# Reading a minibinder's interface with an N-acetyltransferase

The starting design is a helical minibinder of 75 residues that rests mainly its first and third helices against an N-acetyltransferase from Eubacteriales.

Target sequence: MREDIEIYKAGISDMDKITDLIVSINEKKTKITKYDDFNFYHSKNSLKEVLNGKNKNEMIFIARSKENFIGMINLSFRDSDYLFFIDKFLYIKYLYVDKDKFIDTQEYKDIAKKLFEAAISEAKKYGFKYICGDVLSEEEELRKLFEINDMKNYKNRLYKKINTM

Starting binder sequence: MSPAARDLAARLRALVKAVAKGEGTDAEHLRTARALLREFVALWDDFPEDDRKVMKMRLRFVLSADELRELLGGR

Backbone model:
Amino acid sequence: MREDIEIYKAGISDMDKITDLIVSINEKKTKITKYDDFNFYHSKNSLKEVLNGKNKNEMIFIARSKENFIGMINLSFRDSDYLFFIDKFLYIKYLYVDKDKFIDTQEYKDIAKKLFEAAISEAKKYGFKYICGDVLSEEEELRKLFEINDMKNYKNRLYKKINTM
Amino acid sequence: MSPAARDLAARLRALVKAVAKGEGTDAEHLRTARALLREFVALWDDFPEDDRKVMKMRLRFVLSADELRELLGGR
């Protein structure tokens, strides 16, 4: 029954579903951020420009089972970092798999892997050597999705609130 | 939250979706965001702290950091 999972590059017809998901993810993330309450991570361009191909620096893949939107990976092509000397890399802005739709842990893992394989294929196509992402300490589900795809912890960001009394 | 606060939150969320989809003009979005911000200030005490953070994030999607900070008046 769940063997009809399709992975495809998102288009305009997916806009409403993608918009709902991105807004929901950002709202949840905002409730757990600390010093970055207004450091809303979001694409510089509207979602429309990503989906119609005008913004060539981002790409979205969808996992769908018949009419069910079950997963998404949103990629940003990055070519510099002012803090480190790096070659170009692929950045995961959003990675989502709808865990509530799966009773079977293996199917959940398979969807996450298929979305990641789409990202790796784009990385190879354009000569990227690295794929990166960030996870807040409280984002245990996102961490699991990265771990399923053999991503390794590279660095940690620490914070301290300074009381100015 | 009060019914008025829930309605305001829904209207601001709808604005964020419209902006993300590229629907409407920048001028219309700014005008709408400013009006909703004024309502948010008026209903401030009706929002729990976590919901205030979400409302600010939604407004920041359209308004500059400087304008949001100025109109919130230290909130």
């Amino acid at each position: 029954m769940r063997e009809d999972i399709e992975i495809y590059k998102a288009g305009i017809s997916d806009m409403d579903k993608i918009t709902d998901l991105i807004v929901s993810i950002n709202e949840k993330k905002t409730k757990i951020t600390k010093y970055d309450d207004f450091n809303f991570y979001h694409s510089k361009n509207s979602l429309k420009e990503v989906l119609n191909g005008k913004n060539k620096n981002e790409m979205i893949f969808i996992a769908r089972s018949k009419e069910n939107f079950i997963g998404m990976i949103n990629l940003s092509f990055r070519d510099s970092d002012y803090l480190f000397f790096i070659d170009k890399f692929l950045y995961i802005k959003y990675l989502y798999v709808d865990k509530d739709k799966f009773i079977d842990t293996q199917e959940y893992k398979d969807i996450a892997k298929k979305l990641f394989e789409a990202a790796i294929s784009e990385a190879k196509k354009y000569g990227f050597k690295y794929i990166c992402g960030d996870v807040l300490s409280e984002e245990e589900e996102l961490r699991k999705l990265f771990e399923i795809n053999d991503m390794k912890n590279y660095k940690n960001r620490l914070y301290k609130k300074i009381n100015t009394m | 939250m009060s019914p008025a606060a829930r309605d305001l939150a829904a209207r601001l969320r709808a604005l964020v979706k419209a902006v993300a989809k590229g629907e409407g003009t920048d001028a219309e979005h700014l005008r709408t965001a400013r009006a909703l911000l004024r309502e948010f200030v008026a209903l401030w005490d009706d929002f729990p702290e976590d919901d205030r953070k979400v409302m600010k994030m939604r407004l920041r999607f359209v308004l500059s950091a400087d304008e949001l900070r100025e109109l919130l008046g230290g909130r």

All structures and outcomes here are computed predictions, plausible but untested by experiment.

On binder helix 1, R13, K17 and K21 form salt bridges with the target's E27, D20 and D16, respectively. On helix 3, K53, V54 and M57 cover the target's surface around E27 and T30. Each variant makes one swap in the best design so far.

## Helix 3 and the scaffold beside it

Binder K53 lies against target T30 and hydrogen-bonds to the backbone of T30 and T33. Does K53N leave affinity intact? No, predicted affinity drops sharply. The variant cannot be placed reliably on the target, but asparagine is probably too short to reach those backbone groups.

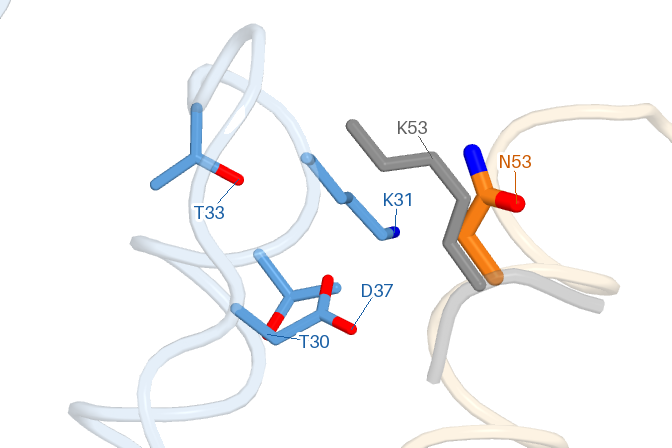
K53N beside target T30, K31, T33 and D37, with the old side chain gray, the new one orange and target residues blue. Only one of the repeated predictions is pictured each time, with dashes for its possible hydrogen bonds; the discussion ignores those that don't recur across predictions.

K53M replaces the same hydrogen-bonding lysine with an uncharged chain of similar length. Should you prioritize it? No, predicted binding falls steeply, again without a dependable pose. Together, the two swaps suggest that length is not enough and that lysine's charged, hydrogen-donating tip matters.

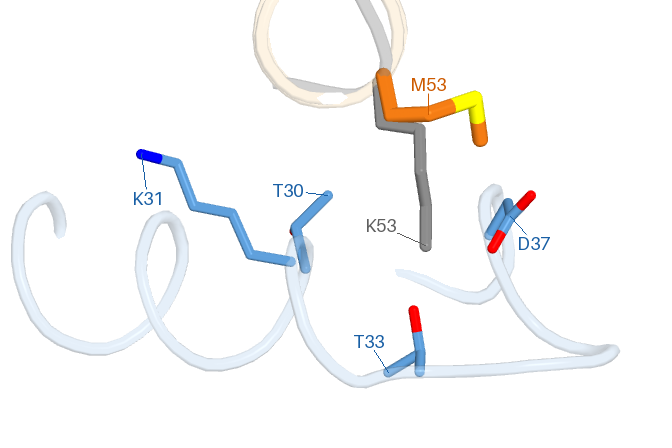
K53M, laid onto the earlier design's pose, near target T30, K31, T33 and D37.

Binder L37, on helix 2, has no lasting contact with the target. Does L37A give better affinity than the starting design has? Yes, predicted affinity improves, and the swap is carried forward. Alanine makes no steady contact either, although binder V54 now meets target T30. The effect may be indirect, and the contacts do not settle its cause.

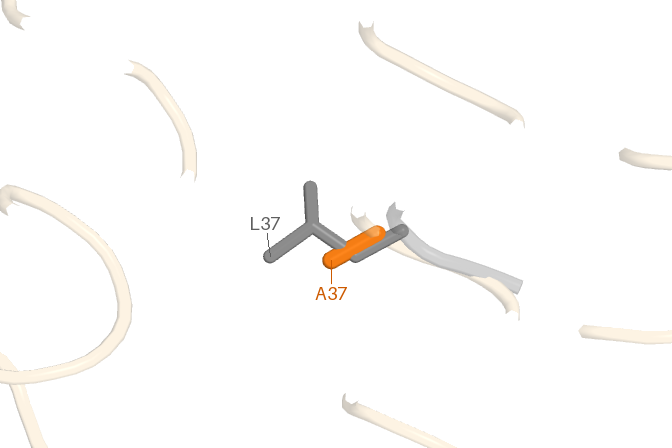
L37A, with no target residue near enough to draw.

Binder M57 rests against target N26, E27, T30 and F40. Does affinity survive M57H? Yes, it is predicted to stay about level, and methionine remains. Histidine keeps the contacts with target N26 and T30 and adds packing and a hydrogen bond with D37, which may offset what it gives up.

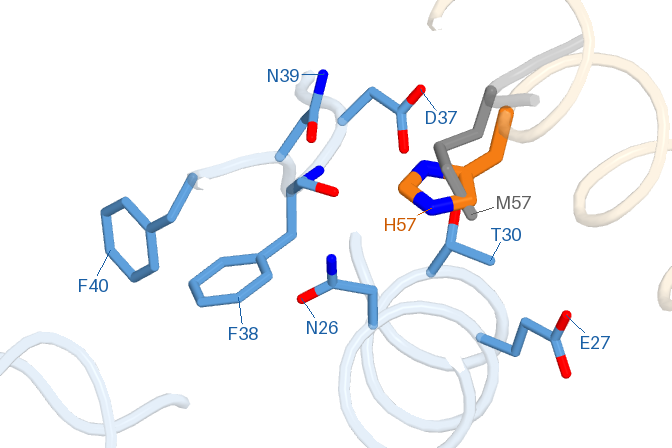
M57H among target N26, E27, T30, D37 and F40.

## Helix 1 near target T19

Binder K17 leans on target T19 and forms a salt bridge with D20. Does K17Q deserve priority? No, predicted binding falls. The variant's placement is uncertain, so its contacts are unknown, but a neutral glutamine presumably cannot replace the attraction between lysine and aspartate.

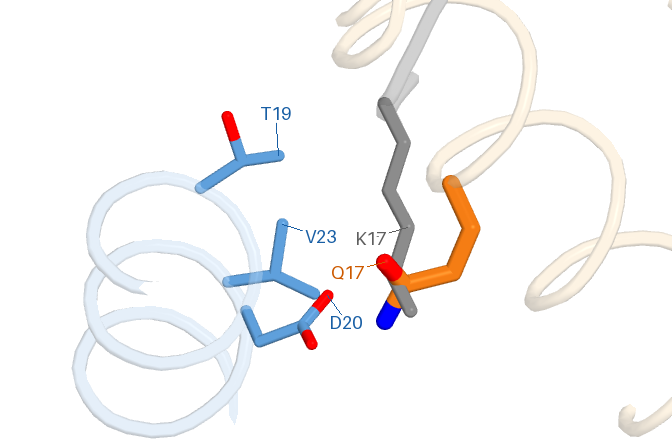
K17Q beside target T19, D20 and V23.

In the best design so far, binder A20 only grazes target T19, L47 and K48. Does A20M give better affinity? Yes, predicted affinity is far better, and the swap is kept. Methionine nestles against target T19, I22 and Y41, while its backbone hydrogen-bonds to that of L47. It probably fills a largely hydrophobic space that alanine leaves open. Binder R13 also shifts from target E27 to D20 and S24.

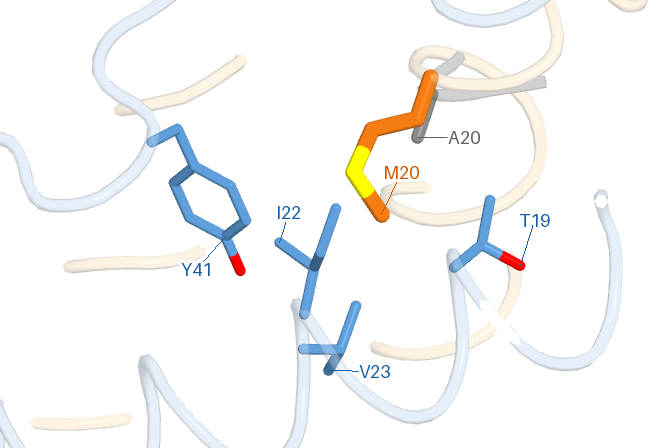
A20M with target T19, I22, V23 and Y41.

## Helix 3 near target E27

Binder V54 sits against target E27, T30 and K31. Does V54A leave affinity intact? No, modelled affinity drops a long way. Alanine only brushes target T30, and binder M20 loses its backbone bond to target L47. Valine's bulk may help seat the whole binder.

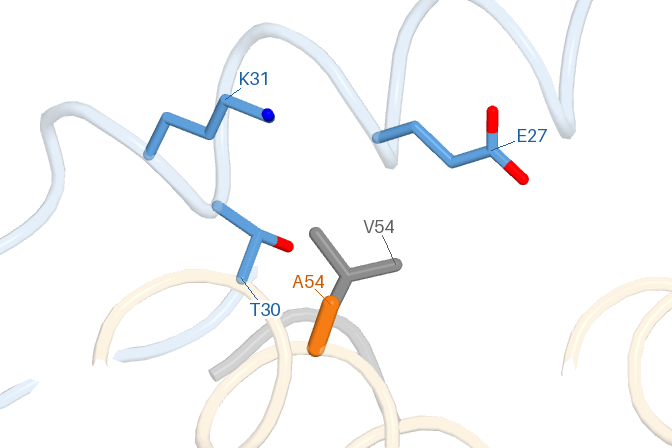
V54A facing target E27, T30 and K31.

Binder R58 forms a salt bridge with target E27. Should R58Y be high on your list to make? Yes, predicted binding rises, and the swap joins the best design so far. Tyrosine both hydrogen-bonds to target E27 and lies against it, while binder R13 moves its salt bridge from target D20 back to E27. The glutamate thus keeps a charged partner and gains a ring beside it, a plausible source of the benefit.

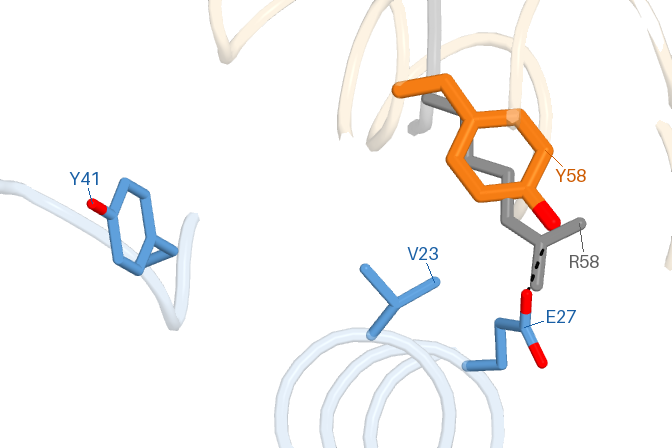
R58Y near target V23, E27 and Y41.

## Helix 1 along target I22 and V23

Binder M20 contacts target T19, I22 and Y41 and bonds to the backbone of L47. Does M20Y improve on the best design so far? No, predicted affinity is poorer. Tyrosine touches target T19, I22 and L47 but loses Y41 and the backbone bond. A rigid ring seems to fit less well than a flexible chain.

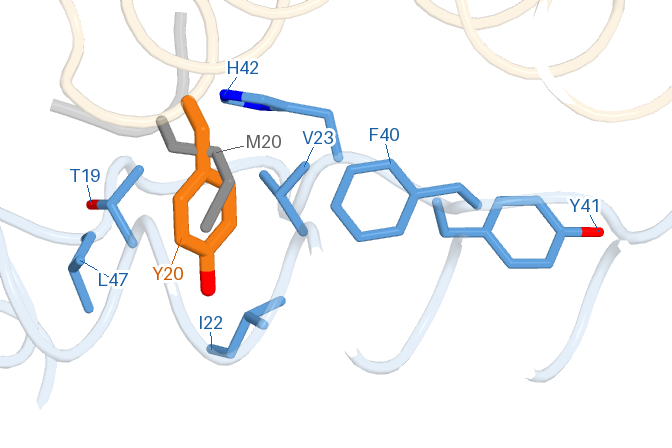
M20Y among target T19, I22, Y41 and L47.

M20S puts a small polar residue in place of that same well-packed methionine. Does affinity hold? No, it is predicted to drop greatly. Serine retains the backbone bond to target L47 but loses the packing against T19, I22 and Y41, which points to the side chain as methionine's main contribution.

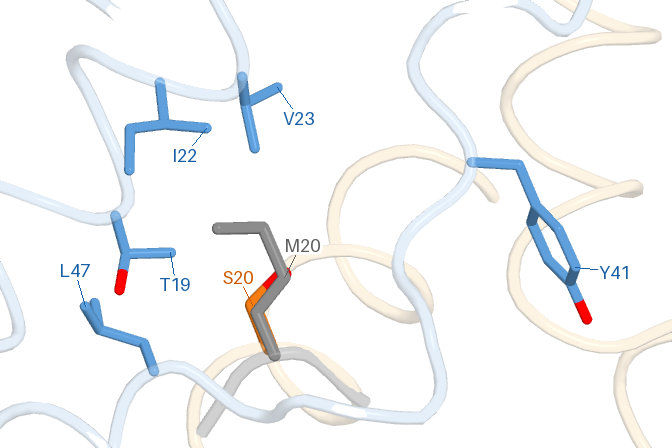
M20S with target T19, I22, Y41 and L47.

Binder V16 makes only glancing contact with target V23. Should you prioritize V16L? There is no particular reason to, as predicted binding is about unchanged, and valine stays. Leucine does pack against target V23, but binder R13 loses its hydrogen bond to target S24, so the changes may cancel.

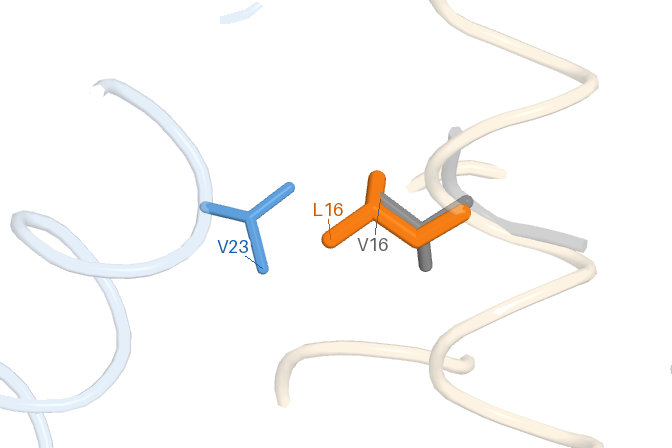
V16L next to target V23.

Binder R13 lies across target V23, hydrogen-bonds to S24 and pairs with the charge of E27. Does R13Y beat the best design so far? No, computed affinity is much poorer. Tyrosine keeps target V23 and hydrogen-bonds to D20, but this apparently cannot replace arginine's polar contacts. The salt bridge from binder D51 to target K31 also disappears.

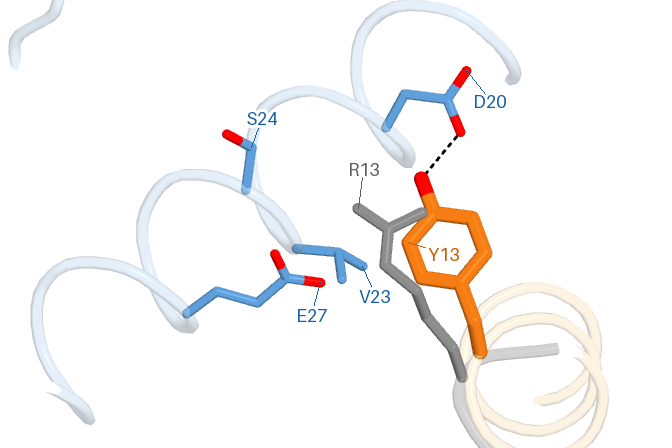
R13Y beside target D20, V23, S24 and E27.

## The rim facing the target's loop

Binder V19 just skims target S46. Does V19G leave affinity intact? Yes, predicted affinity is about the same, and the swap is not adopted. Glycine forms a backbone-to-backbone hydrogen bond with target N45. The valine side chain probably contributes little at this edge.

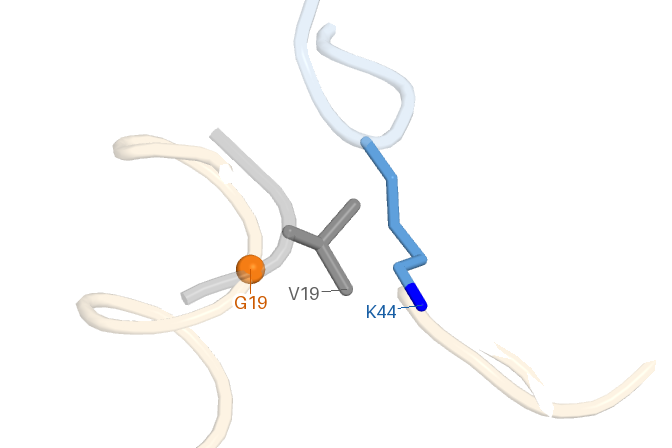
V19G near target K44.

Binder R60 is barely within reach of target N39. Is R60Y worth making first? Not especially, since modelled binding hardly changes, and arginine stays. Tyrosine settles against target D37, seemingly trading one peripheral contact for another.

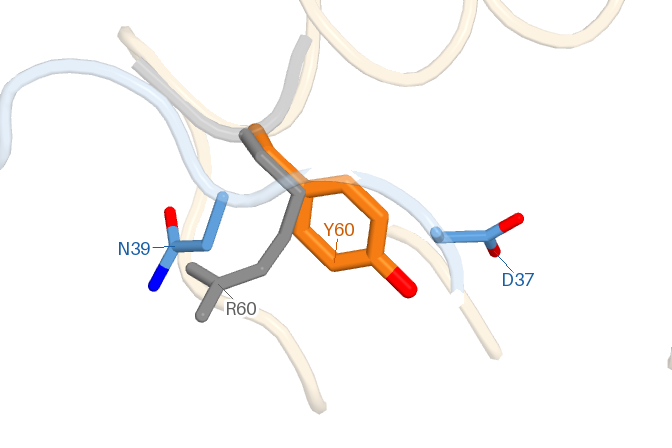
R60Y with target D37 and N39.

## Along the target helix from M15 to K31

Binder R13 engages target V23, S24 and E27. Does the hydrophobic swap R13L give better affinity? No, predicted affinity is poorer. Leucine keeps only target V23. As with tyrosine, covering that valine appears insufficient without arginine's charged end.

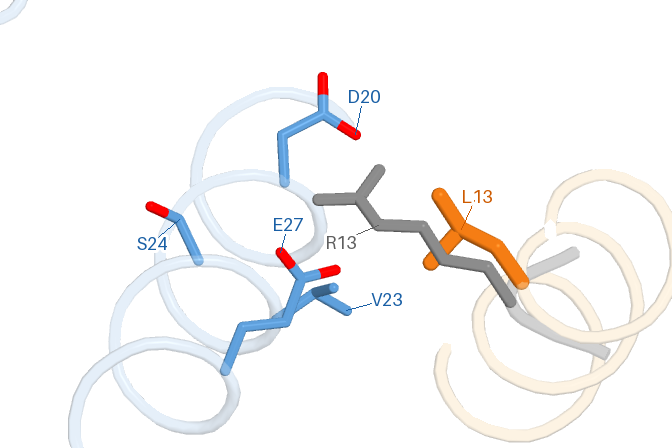
R13L facing target D20, V23, S24 and E27.

Binder M57 now spans target N26, E27 and T30. Does M57T preserve affinity? No, expected affinity drops. Threonine loses these contacts and touches target F40 instead. Since the tolerated histidine still reaches target N26 and T30, the likely problem is threonine's shortness.

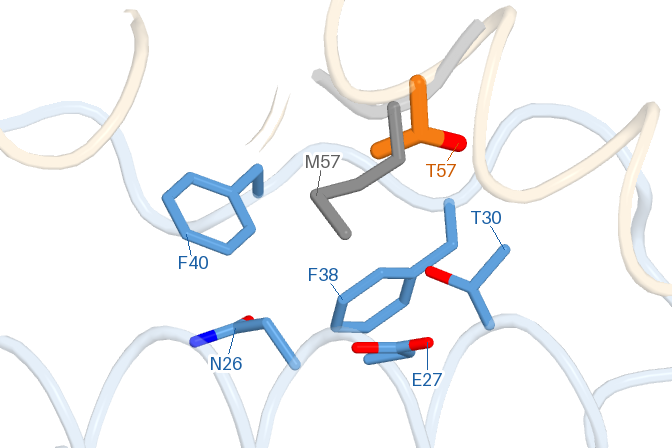
M57T among target N26, E27, T30, F38 and F40.

Binder K21 runs along target M15 and T19 and forms a salt bridge with D16. Should K21Q get priority? Nothing argues for it, as predicted binding is much the same, and lysine is retained. Glutamine keeps the packing and hydrogen-bonds to target D16 and T19, which may compensate for the missing charge.

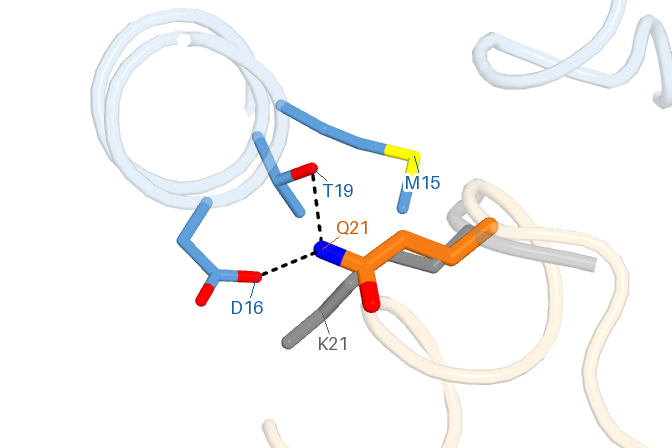
K21Q beside target M15, D16 and T19.

R13D reverses the charge of the binder arginine that meets target V23, S24 and E27. Does it outdo the best design so far? No, computed affinity is lower. Aspartate gives up those contacts and brings a negative charge close to target E27, so repulsion probably adds to the loss of the salt bridge.

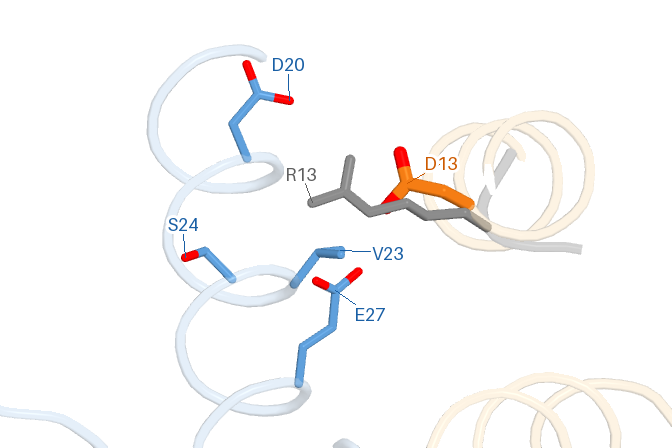
R13D near target D20, V23, S24 and E27.

Binder V54 now fits against target T30 and K31. Does V54H leave affinity intact? No, predicted affinity falls. Histidine contacts target E27 and T30 and hydrogen-bonds to the E27 backbone, but target K31 loses both its packing here and its salt bridge with binder D51. With alanine also disfavored, the site seems to suit valine's size and shape.

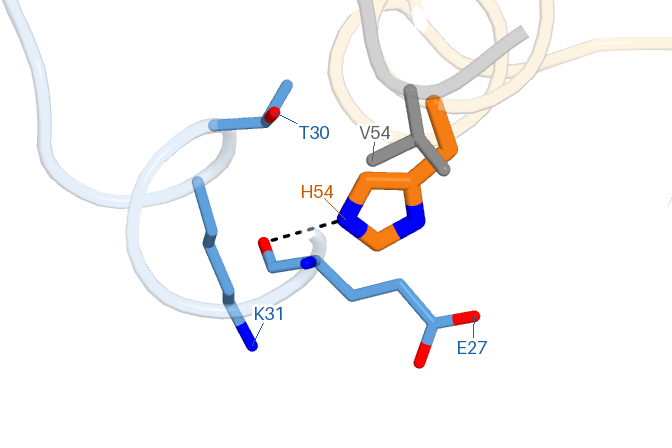
V54H with target E27, T30 and K31.

## The interface as a whole

The best design overall carries L37A, A20M and R58Y. It is predicted to bind far better than the start, and its interface is modelled with confidence.

Final binder sequence: MSPAARDLAARLRALVKAVMKGEGTDAEHLRTARALAREFVALWDDFPEDDRKVMKMYLRFVLSADELRELLGGR

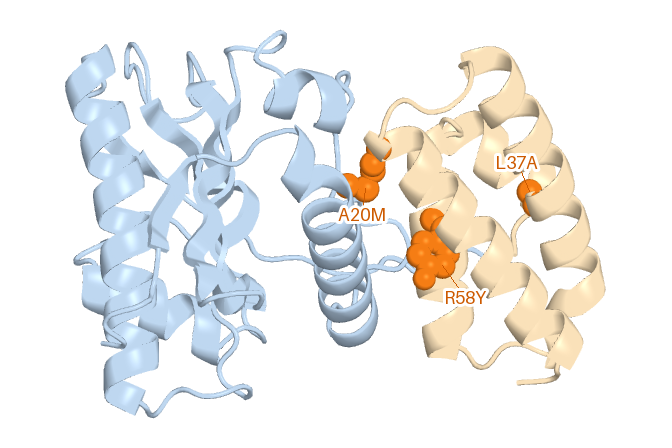
The final complex, with the target pale blue, the binder pale orange and side chains that differ from the start as orange spheres.

On binder helix 1, the predictions favor positive charges at 13 and 17, facing target E27 and D20, and a long, flexible hydrophobic chain at 20, against target T19, I22 and Y41. On helix 3, they favor lysine at 53 for the backbone of target T30 and T33, a compact valine at 54, enough reach at 57 to meet target N26 and T30, and tyrosine at 58 beside target E27. Away from the interface, alanine is preferred to leucine at binder position 37.

Binder positions 16, 19, 21 and 60 each tolerate the one swap tried, without predicted gain. The predictions argue against removing the positive charge at 13, 17 or 53, placing a small residue or an aromatic ring at 20 or 54, and shortening the side chain at 57.